Researcher: The target is a bacterial DUF433 domain-containing protein, and the binder is a 79-residue minibinder.

Target sequence: MPDRIKKFIEQDPQIKNGMPIITGTRVTVAEIIDYLEEEKFIDKVIKDLKMAGVIIGREEILAALEFAKLRASDEAPTSKKTK

Starting binder: SKKELVLRKSMELLFKNNQFTKILRYRIRKEGEGEGEEGAAVEEVEEELESMSEEELKELYKQYRKDQKEFIEILDILQ

Modelled complex:
């Protein structure tokens, strides 16, 4: 069920050029993955974002991971899919 | 909670594999029209992929599929 995704993930061409973001912020799903890769701990990521002035909770981070799961499920890595 | 502990352990497992997460971030970034550092990161990955032989790309794809399967399985536990 992608209910978290619908609730917390949006794509708006006028925000971050249409990259998937956490609703109500300018933080992209890719940035959440960056934070998790560096910190490995959701609580630490939440704290670090709060120190930077961005309030994102556990449910939003889970939504970003669920979005990433869907994109991971699509196709093989593309080198150049120009056609 | 138990979900939080599983999630923390899952994050440690998921992000041990930098190659997989690099490609995953690349694919997510491609959904926009990246600029600045995000655009440069996309271009860097694309240049790396362009420089690979067909055999190297096949191996990358096989490894990505294995990591993808593991990634999905871990996240399904978190559901």
């Amino acid at each position: 069920m992608p209910d978290r995704i619908k609730k917390f993930i949006e794509q708006d061409p006028q925000i971050k050029n249409g990259m998937p973001i956490i609703t109500g912020t300018r933080v992209t799903v890719a940035e959440i993955i960056d934070y998790l890769e560096e910190e490995k701990f959701i609580d630490k990521v939440i704290k670090d974002l709060k120190m930077a002035g961005v309030i994102i909770g556990r449910e939003e981070i889970l939504a970003a991971l669920e979005f990433a799961k869907l994109r991971a499920s699509d196709e093989a890595p593309t080198s150049k899919k120009t056609k | 909670s138990k979900k939080e502990l599983v999630l923390r352990k899952s994050m440690e497992l998921l992000f041990k594999n930098n190659q997989f997460t690099k490609i995953l971030r690349y694919r997510i970034r491609k959904e926009g029209e990246g600029e600045g550092e995000e655009g440069a990161a996309v271009e860097e990955v694309e240049e790396e992929l362009e420089s690979m032989s067909e055999e190297e790309l096949k191996e990358l794809y096989k490894q990505y599929r294995k990591d993808q399967k593991e990634f999905i399985e871990i996240l399904d536990i978190l559901q």

What is the site like?

Modeller: All structures and binding effects described here are computed predictions, not measurements. The site is largely helical, with nonpolar target residues such as I33, L36, L65 and A68 bordered by the charged D34, E37, K69 and R71. Target loops around M19 and P77 extend it. The binder meets this surface mainly with helices 1, 2 and 4.

Researcher: Each round is compared with the parent, the best design so far. What do the binder mutations M11D and E31Y do?

Modeller: Together they are expected to reduce affinity greatly. In the parent, M11 on helix 1 rests against target L36, K40, I42 and L65, while E31 on helix 2 forms a salt bridge with target R71 and a hydrogen bond with Q11. The variant has no reliable binding pose. A charge in a greasy patch or the loss of an ion pair could each be responsible.

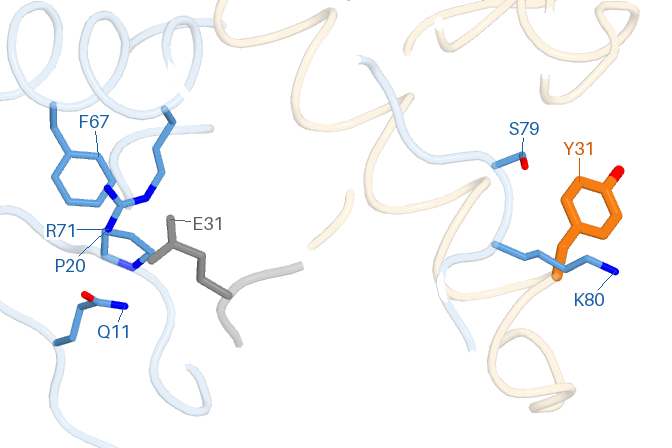
E31Y, overlaid on the parent's pose near target Q11, P20, F67 and R71, with the old side chain gray, the new one orange and target residues blue. Each close-up shows one of several predicted models, with close polar atoms joined by dashes; some don't hold up in repeat predictions, and the text doesn't count them.

Researcher: How about G34P with D76N?

Modeller: The pair scores above the parent and replaces it. In the loop after helix 2, glycine only grazes target M19, whereas proline settles against it and may stiffen the loop. On helix 4, N76 gives up the aspartate's salt bridge to target K69. The proline is a plausible source of the gain, but neither mutation is seen alone.

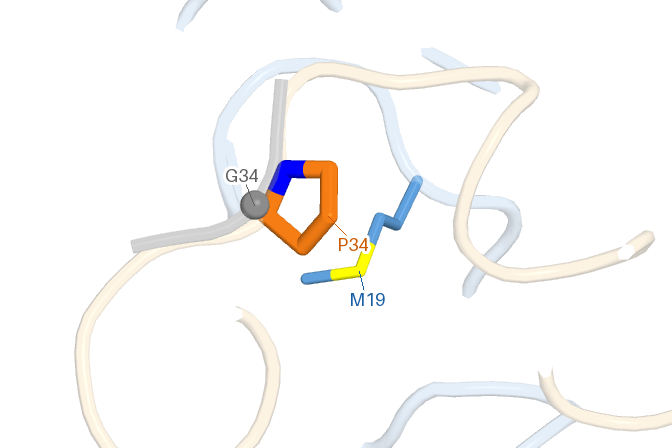
G34P beside target M19.

Researcher: What happens with E38K?

Modeller: It is predicted to be severely damaging. E38, on binder helix 3, lies against target M19 and close to the target's own E31. Lysine might seem a good way to relieve that repulsion, yet the variant cannot be placed with confidence. The contacts do not explain why.

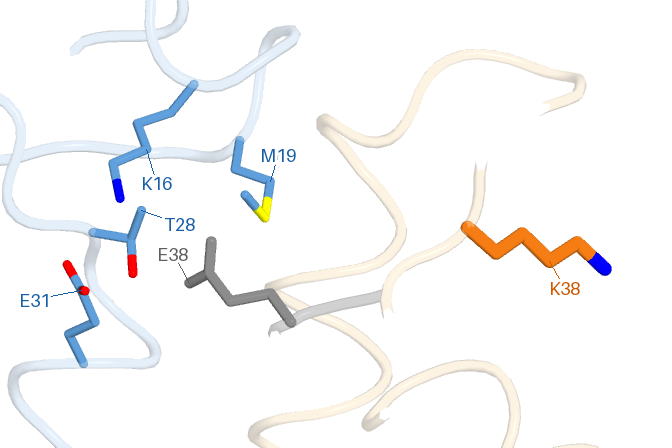
E38K, superimposed on the parent's pose, with target K16, M19, T28 and E31.

Researcher: And M11A with I72A?

Modeller: That variant scores far below the parent. Binder M11 touches target L36, and I72 on helix 4 leans on target K69. With alanines there, no dependable complex emerges, perhaps because methyl groups are too short to fill those spaces.

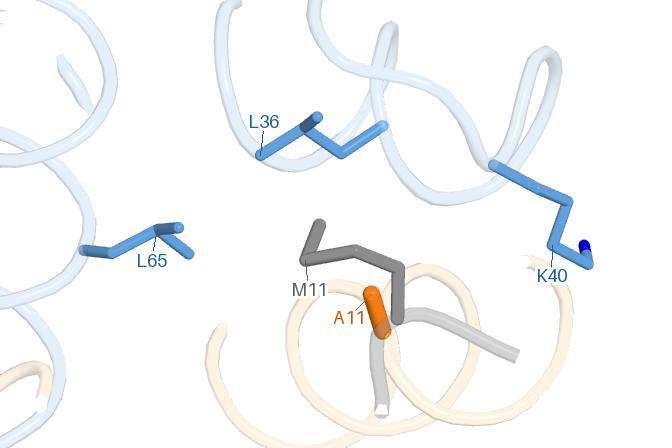
M11A, placed on the parent's pose, with target L36, K40 and L65.

Researcher: What of E31R and F71Y?

Modeller: A large drop in affinity is expected, and the binding mode becomes uncertain. Arginine at binder position 31 would face target R71, turning attraction into repulsion. F71 on binder helix 4 lies against target A68 and K69, where an added hydroxyl may fit poorly. Either could account for the loss.

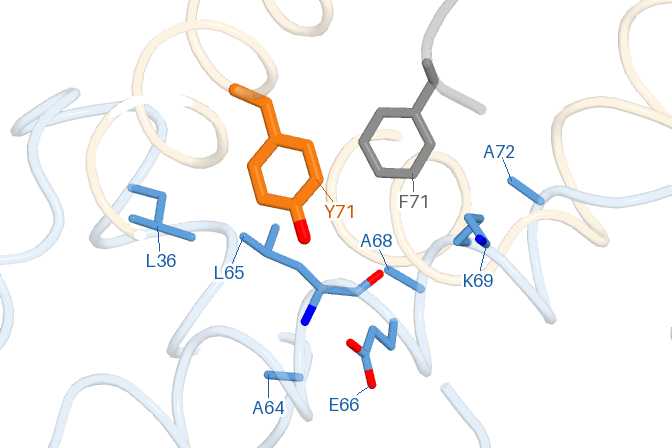
F71Y, overlaid on the parent's pose, among target L36, L65, A68, K69 and A72.

Researcher: How does R65L fare?

Modeller: It scores far below the parent. R65, on binder helix 4, has no persistent target contact, yet the leucine variant lacks a convincing pose. The contacts offer no explanation.

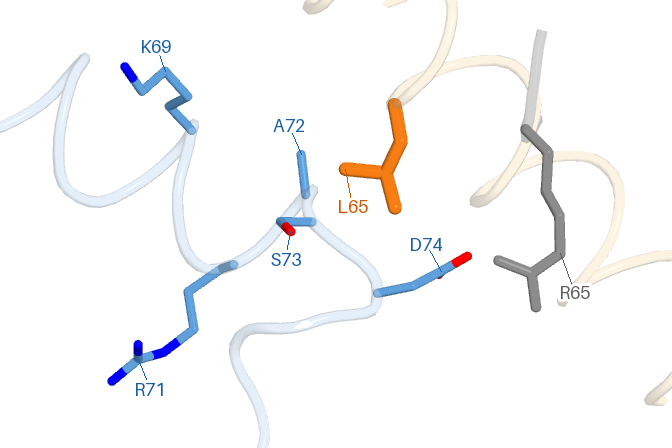
R65L, set on the parent's pose, near target K69, R71, A72, S73 and D74.

Researcher: What about R25M with R27E?

Modeller: These helix 2 mutations are predicted to be highly damaging. Methionine keeps R25's packing against target A30, I33 and D34, but not its salt bridges to D34 and E37. Binder R29 also loses its bridge to D34, and position 27 loses a faint touch on target R71. This suggests that packing cannot replace positive charge beside the acidic patch, though R27E may share the blame.

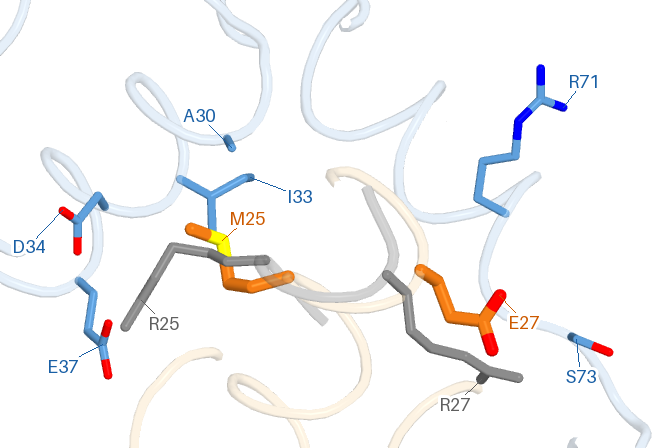
R25M and R27E with target A30, I33, D34, E37 and R71.

Researcher: And R29K together with E31N?

Modeller: They are expected to reduce affinity sharply, leaving no trustworthy pose. In the parent, binder R29 pairs with target D34, and binder E31 with target R71. Lysine preserves the charge at 29, while asparagine is shorter than glutamate and neutral, so E31N is the likelier cause on chemical grounds.

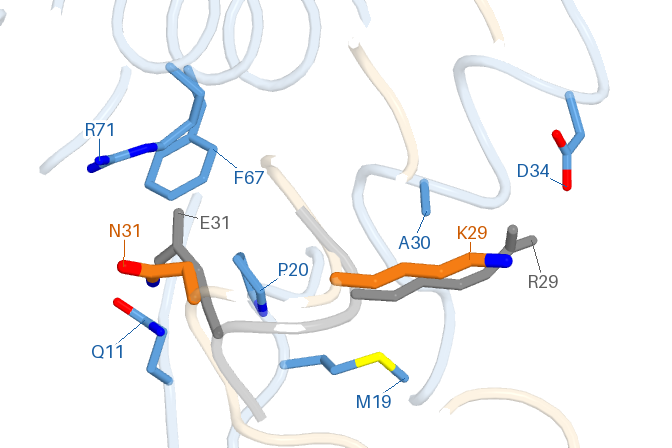
E31N and R29K with target M19, P20, D34, F67 and R71.

Researcher: What comes of R65E and L75W?

Modeller: The combination scores below the parent. On helix 4, tryptophan retains the leucine's contacts with target L65 and K69 and reaches L62 and E66 too. Binder position 65 still has no steady partner. Extra contact is evidently not enough: the ring may be too bulky, or the charge reversal may carry a cost.

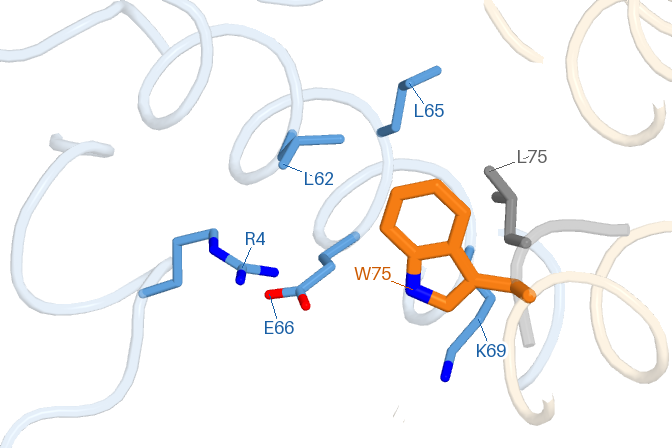
L75W among target R4, L62, L65, E66 and K69.

Researcher: How do R27Y and E31W compare with the parent?

Modeller: They score far below it, with no reliable placement on the target. Binder R27 only brushes target R71, but binder E31 pairs with that arginine and nestles against target P20 and F67. Tryptophan removes the charge and probably crowds the space.

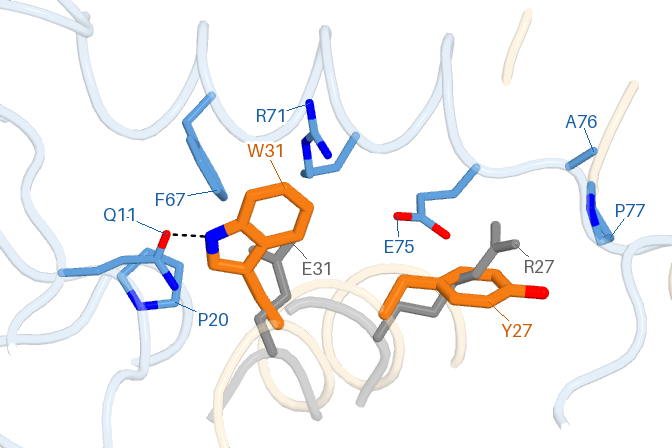
E31W and R27Y with target P20, F67, R71, E75 and P77.

Researcher: What about E33D and E35R?

Modeller: They are predicted to be tolerated, scoring about level with the parent, which stays. In the binder loop, D33 keeps the backbone-to-backbone hydrogen bond with target N17, while R35 loses the glutamate's hydrogen bond to N17 and hardly reaches it. These side chains seem to matter little, perhaps because the main chain maintains the link.

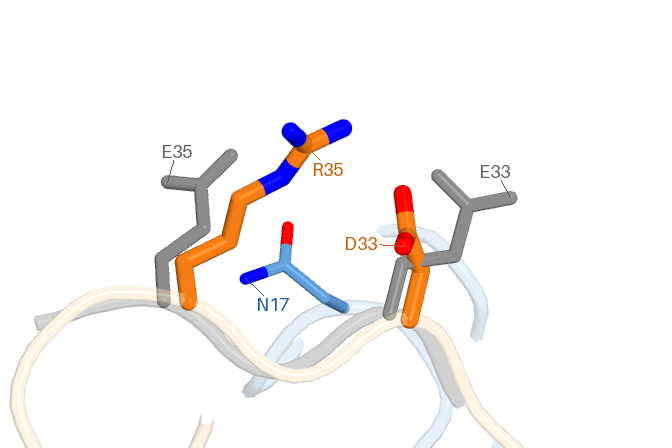
E33D and E35R beside target N17.

Researcher: And Y61R with L75I?

Modeller: This helix 4 pair is expected to enhance affinity and is carried forward. Y61 has no stable target contact in the parent, whereas arginine hydrogen-bonds to the backbone of target A76 and P77. Isoleucine keeps the leucine's packing against target L65 and K69, and binder I23 gains contact with target P77. A long hydrogen-bond donor suits a loop's exposed carbonyls and may explain the gain, although the round does not isolate it.

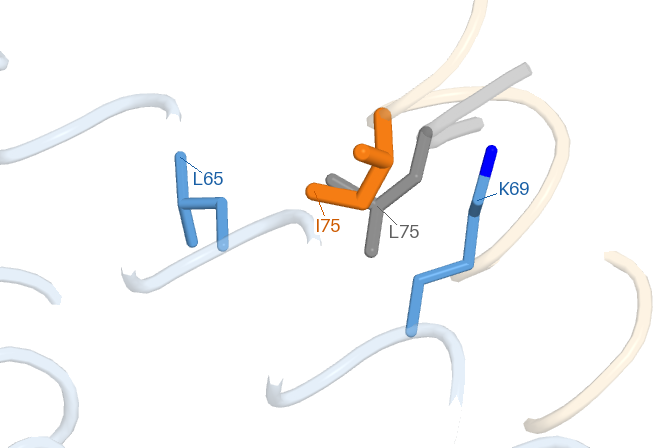
L75I against target L65 and K69.

Researcher: What do I23D and Y64R do?

Modeller: They are predicted to be damaging. I23 on helix 2 and Y64 on helix 4 both rest against target P77, and neither replacement does. Aspartate just skims target T78, while arginine shifts to T78 and bonds to the backbone of target D74 instead of A72. Losing nonpolar cover for the proline is a reasonable explanation.

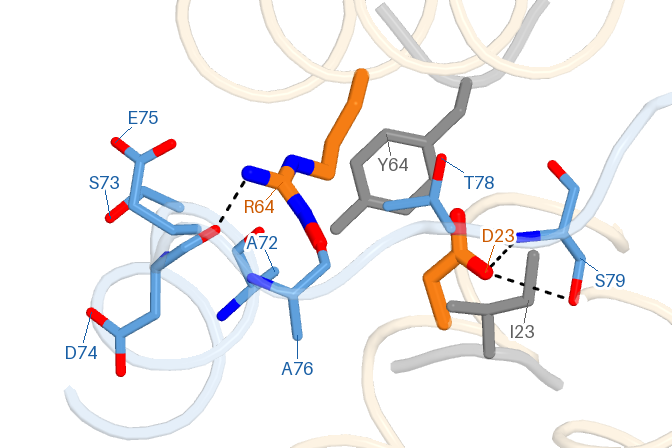
Y64R and I23D with target A72, D74, A76 and T78.

Researcher: How about Q79Y?

Modeller: It scores below the parent. The binder's terminal glutamine hydrogen-bonds to target E66. Tyrosine keeps that interaction and adds packing and hydrogen bonds with target R4 and L62, so the contacts do not account for the decline.

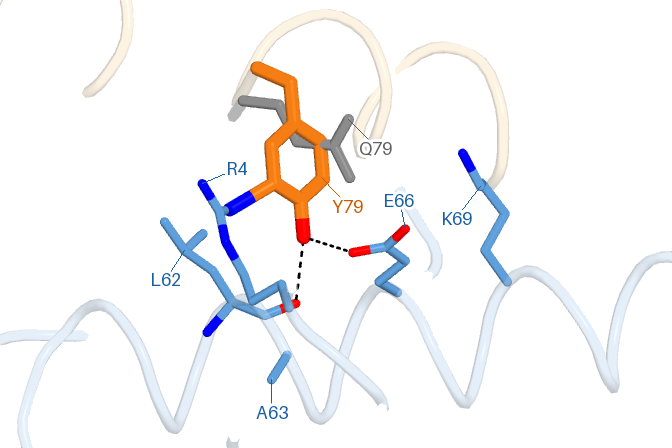
Q79Y near target R4, L62 and E66.

Researcher: What is the effect of F15I with P34V?

Modeller: Affinity is expected to fall steeply. On helix 1, F15 lies against target E37, while isoleucine meets target K40 instead. In the loop, valine barely reaches target M19, which the proline packs against, and binder E35 loses its packing with target N17. Both rings may supply shapes that the branched side chains cannot match.

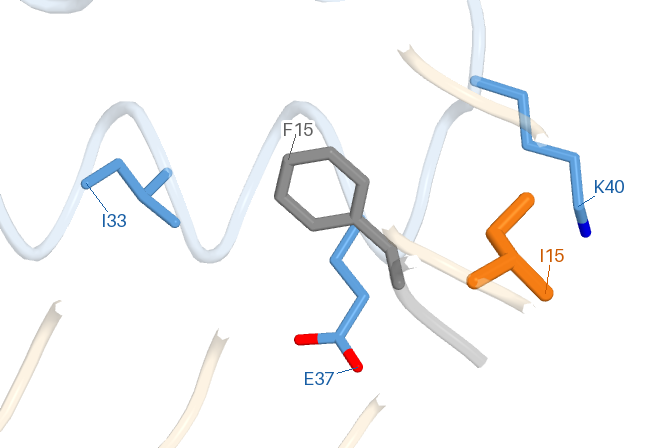
F15I with target I33, E37 and K40.

Researcher: And N18P?

Modeller: It is predicted to be strongly advantageous, and the variant becomes the parent. N18, early in helix 2, has no lasting target contact, and proline only grazes target E37. Elsewhere, binder M11 gains packing with target K40 and I42, and binder T21 with target E37, though binder Q68 loses its packing with target A72. Proline often suits a helix's first turn, so the benefit may come from steadying the binder's shape.

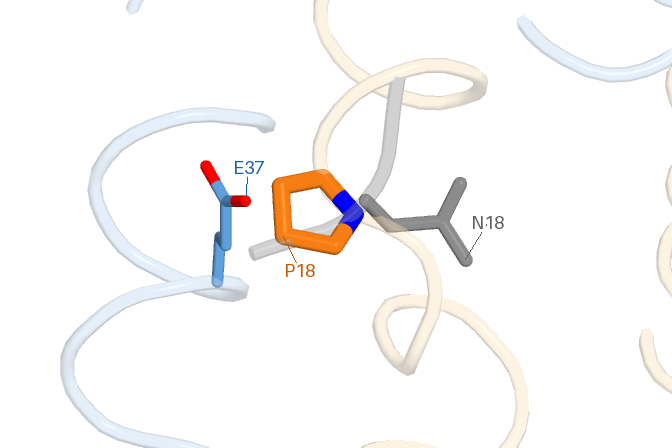
N18P near target E37.

Researcher: What happens with T21H and I28S?

Modeller: These helix 2 mutations score far below the parent and yield no credible pose. Binder I28 fits among target P20, V29, A30, A68 and R71, a largely nonpolar pocket that a small, polar serine would fill poorly. Histidine may also be awkward where T21 meets target E37.

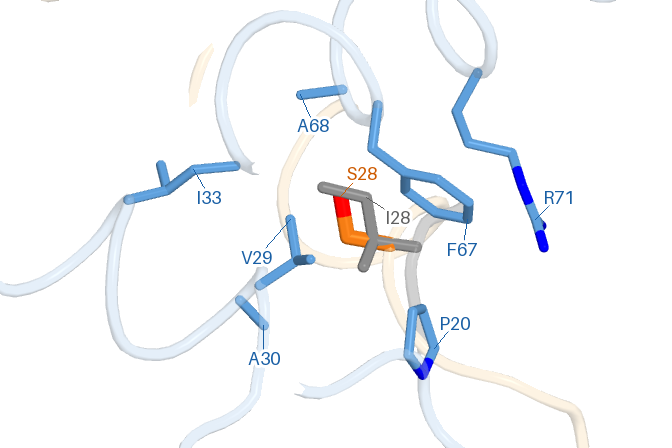
I28S, overlaid on the parent's pose, among target P20, V29, A30, A68 and R71.

Researcher: What about R29S with L57I?

Modeller: Predicted affinity is essentially unchanged, and the parent is kept. In this parent, R29 touches target M19 and A30 without a salt bridge to D34, so serine may have little to lose by drawing back. On helix 4, position 57 only skims the target's tail around S79 with either side chain.

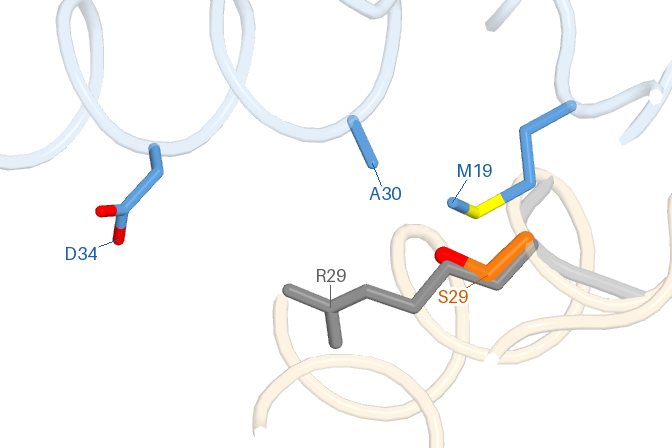
R29S with target M19, A30 and D34.

Researcher: Which design ranks highest overall?

Modeller: The one carrying N18P, G34P, Y61R, L75I and D76N. It scores far above the start, and its interface is predicted with confidence.

Its sequence: SKKELVLRKSMELLFKNPQFTKILRYRIRKEGEPEGEEGAAVEEVEEELESMSEEELKELRKQYRKDQKEFIEIINILQ

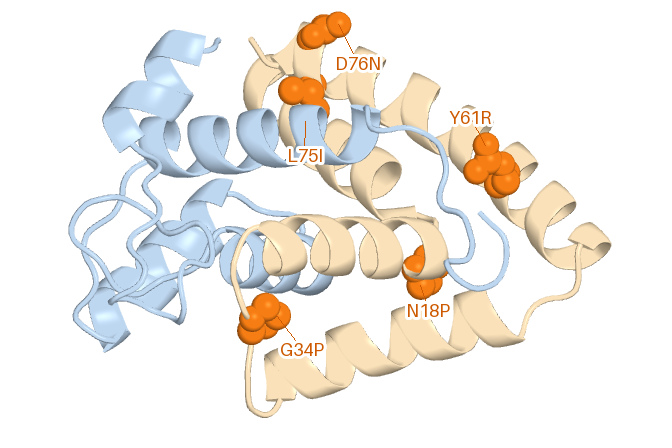
The whole final complex, with the target pale blue, the binder pale orange and side chains that differ from the start as orange spheres.

Researcher: So what does this target want from a binder?

Modeller: The predictions favor nonpolar side chains at the center: binder M11 against target L36 and I42, I28 in the pocket by target P20 and V29, and F71, I72 and I75 along the target helix bearing K69. Binder F15 by target E37, and I23 and Y64 over target P77, extend that packing. They also favor matched charges, with binder E31 facing target R71 and binder R25 facing target D34 and E37, and an arginine at 61 to reach the backbone of the target's tail. Most of this rests on paired mutations, as does the case for proline at 34, while proline at 18 is supported on its own.

Binder positions 29, 33, 35 and 57 appear more forgiving. The predictions argue against shrinking or charging the nonpolar anchors, removing the charges at 25 and 31, and introducing E38K or R65L. They also discourage adding a larger ring merely to make more contact, as in Q79Y.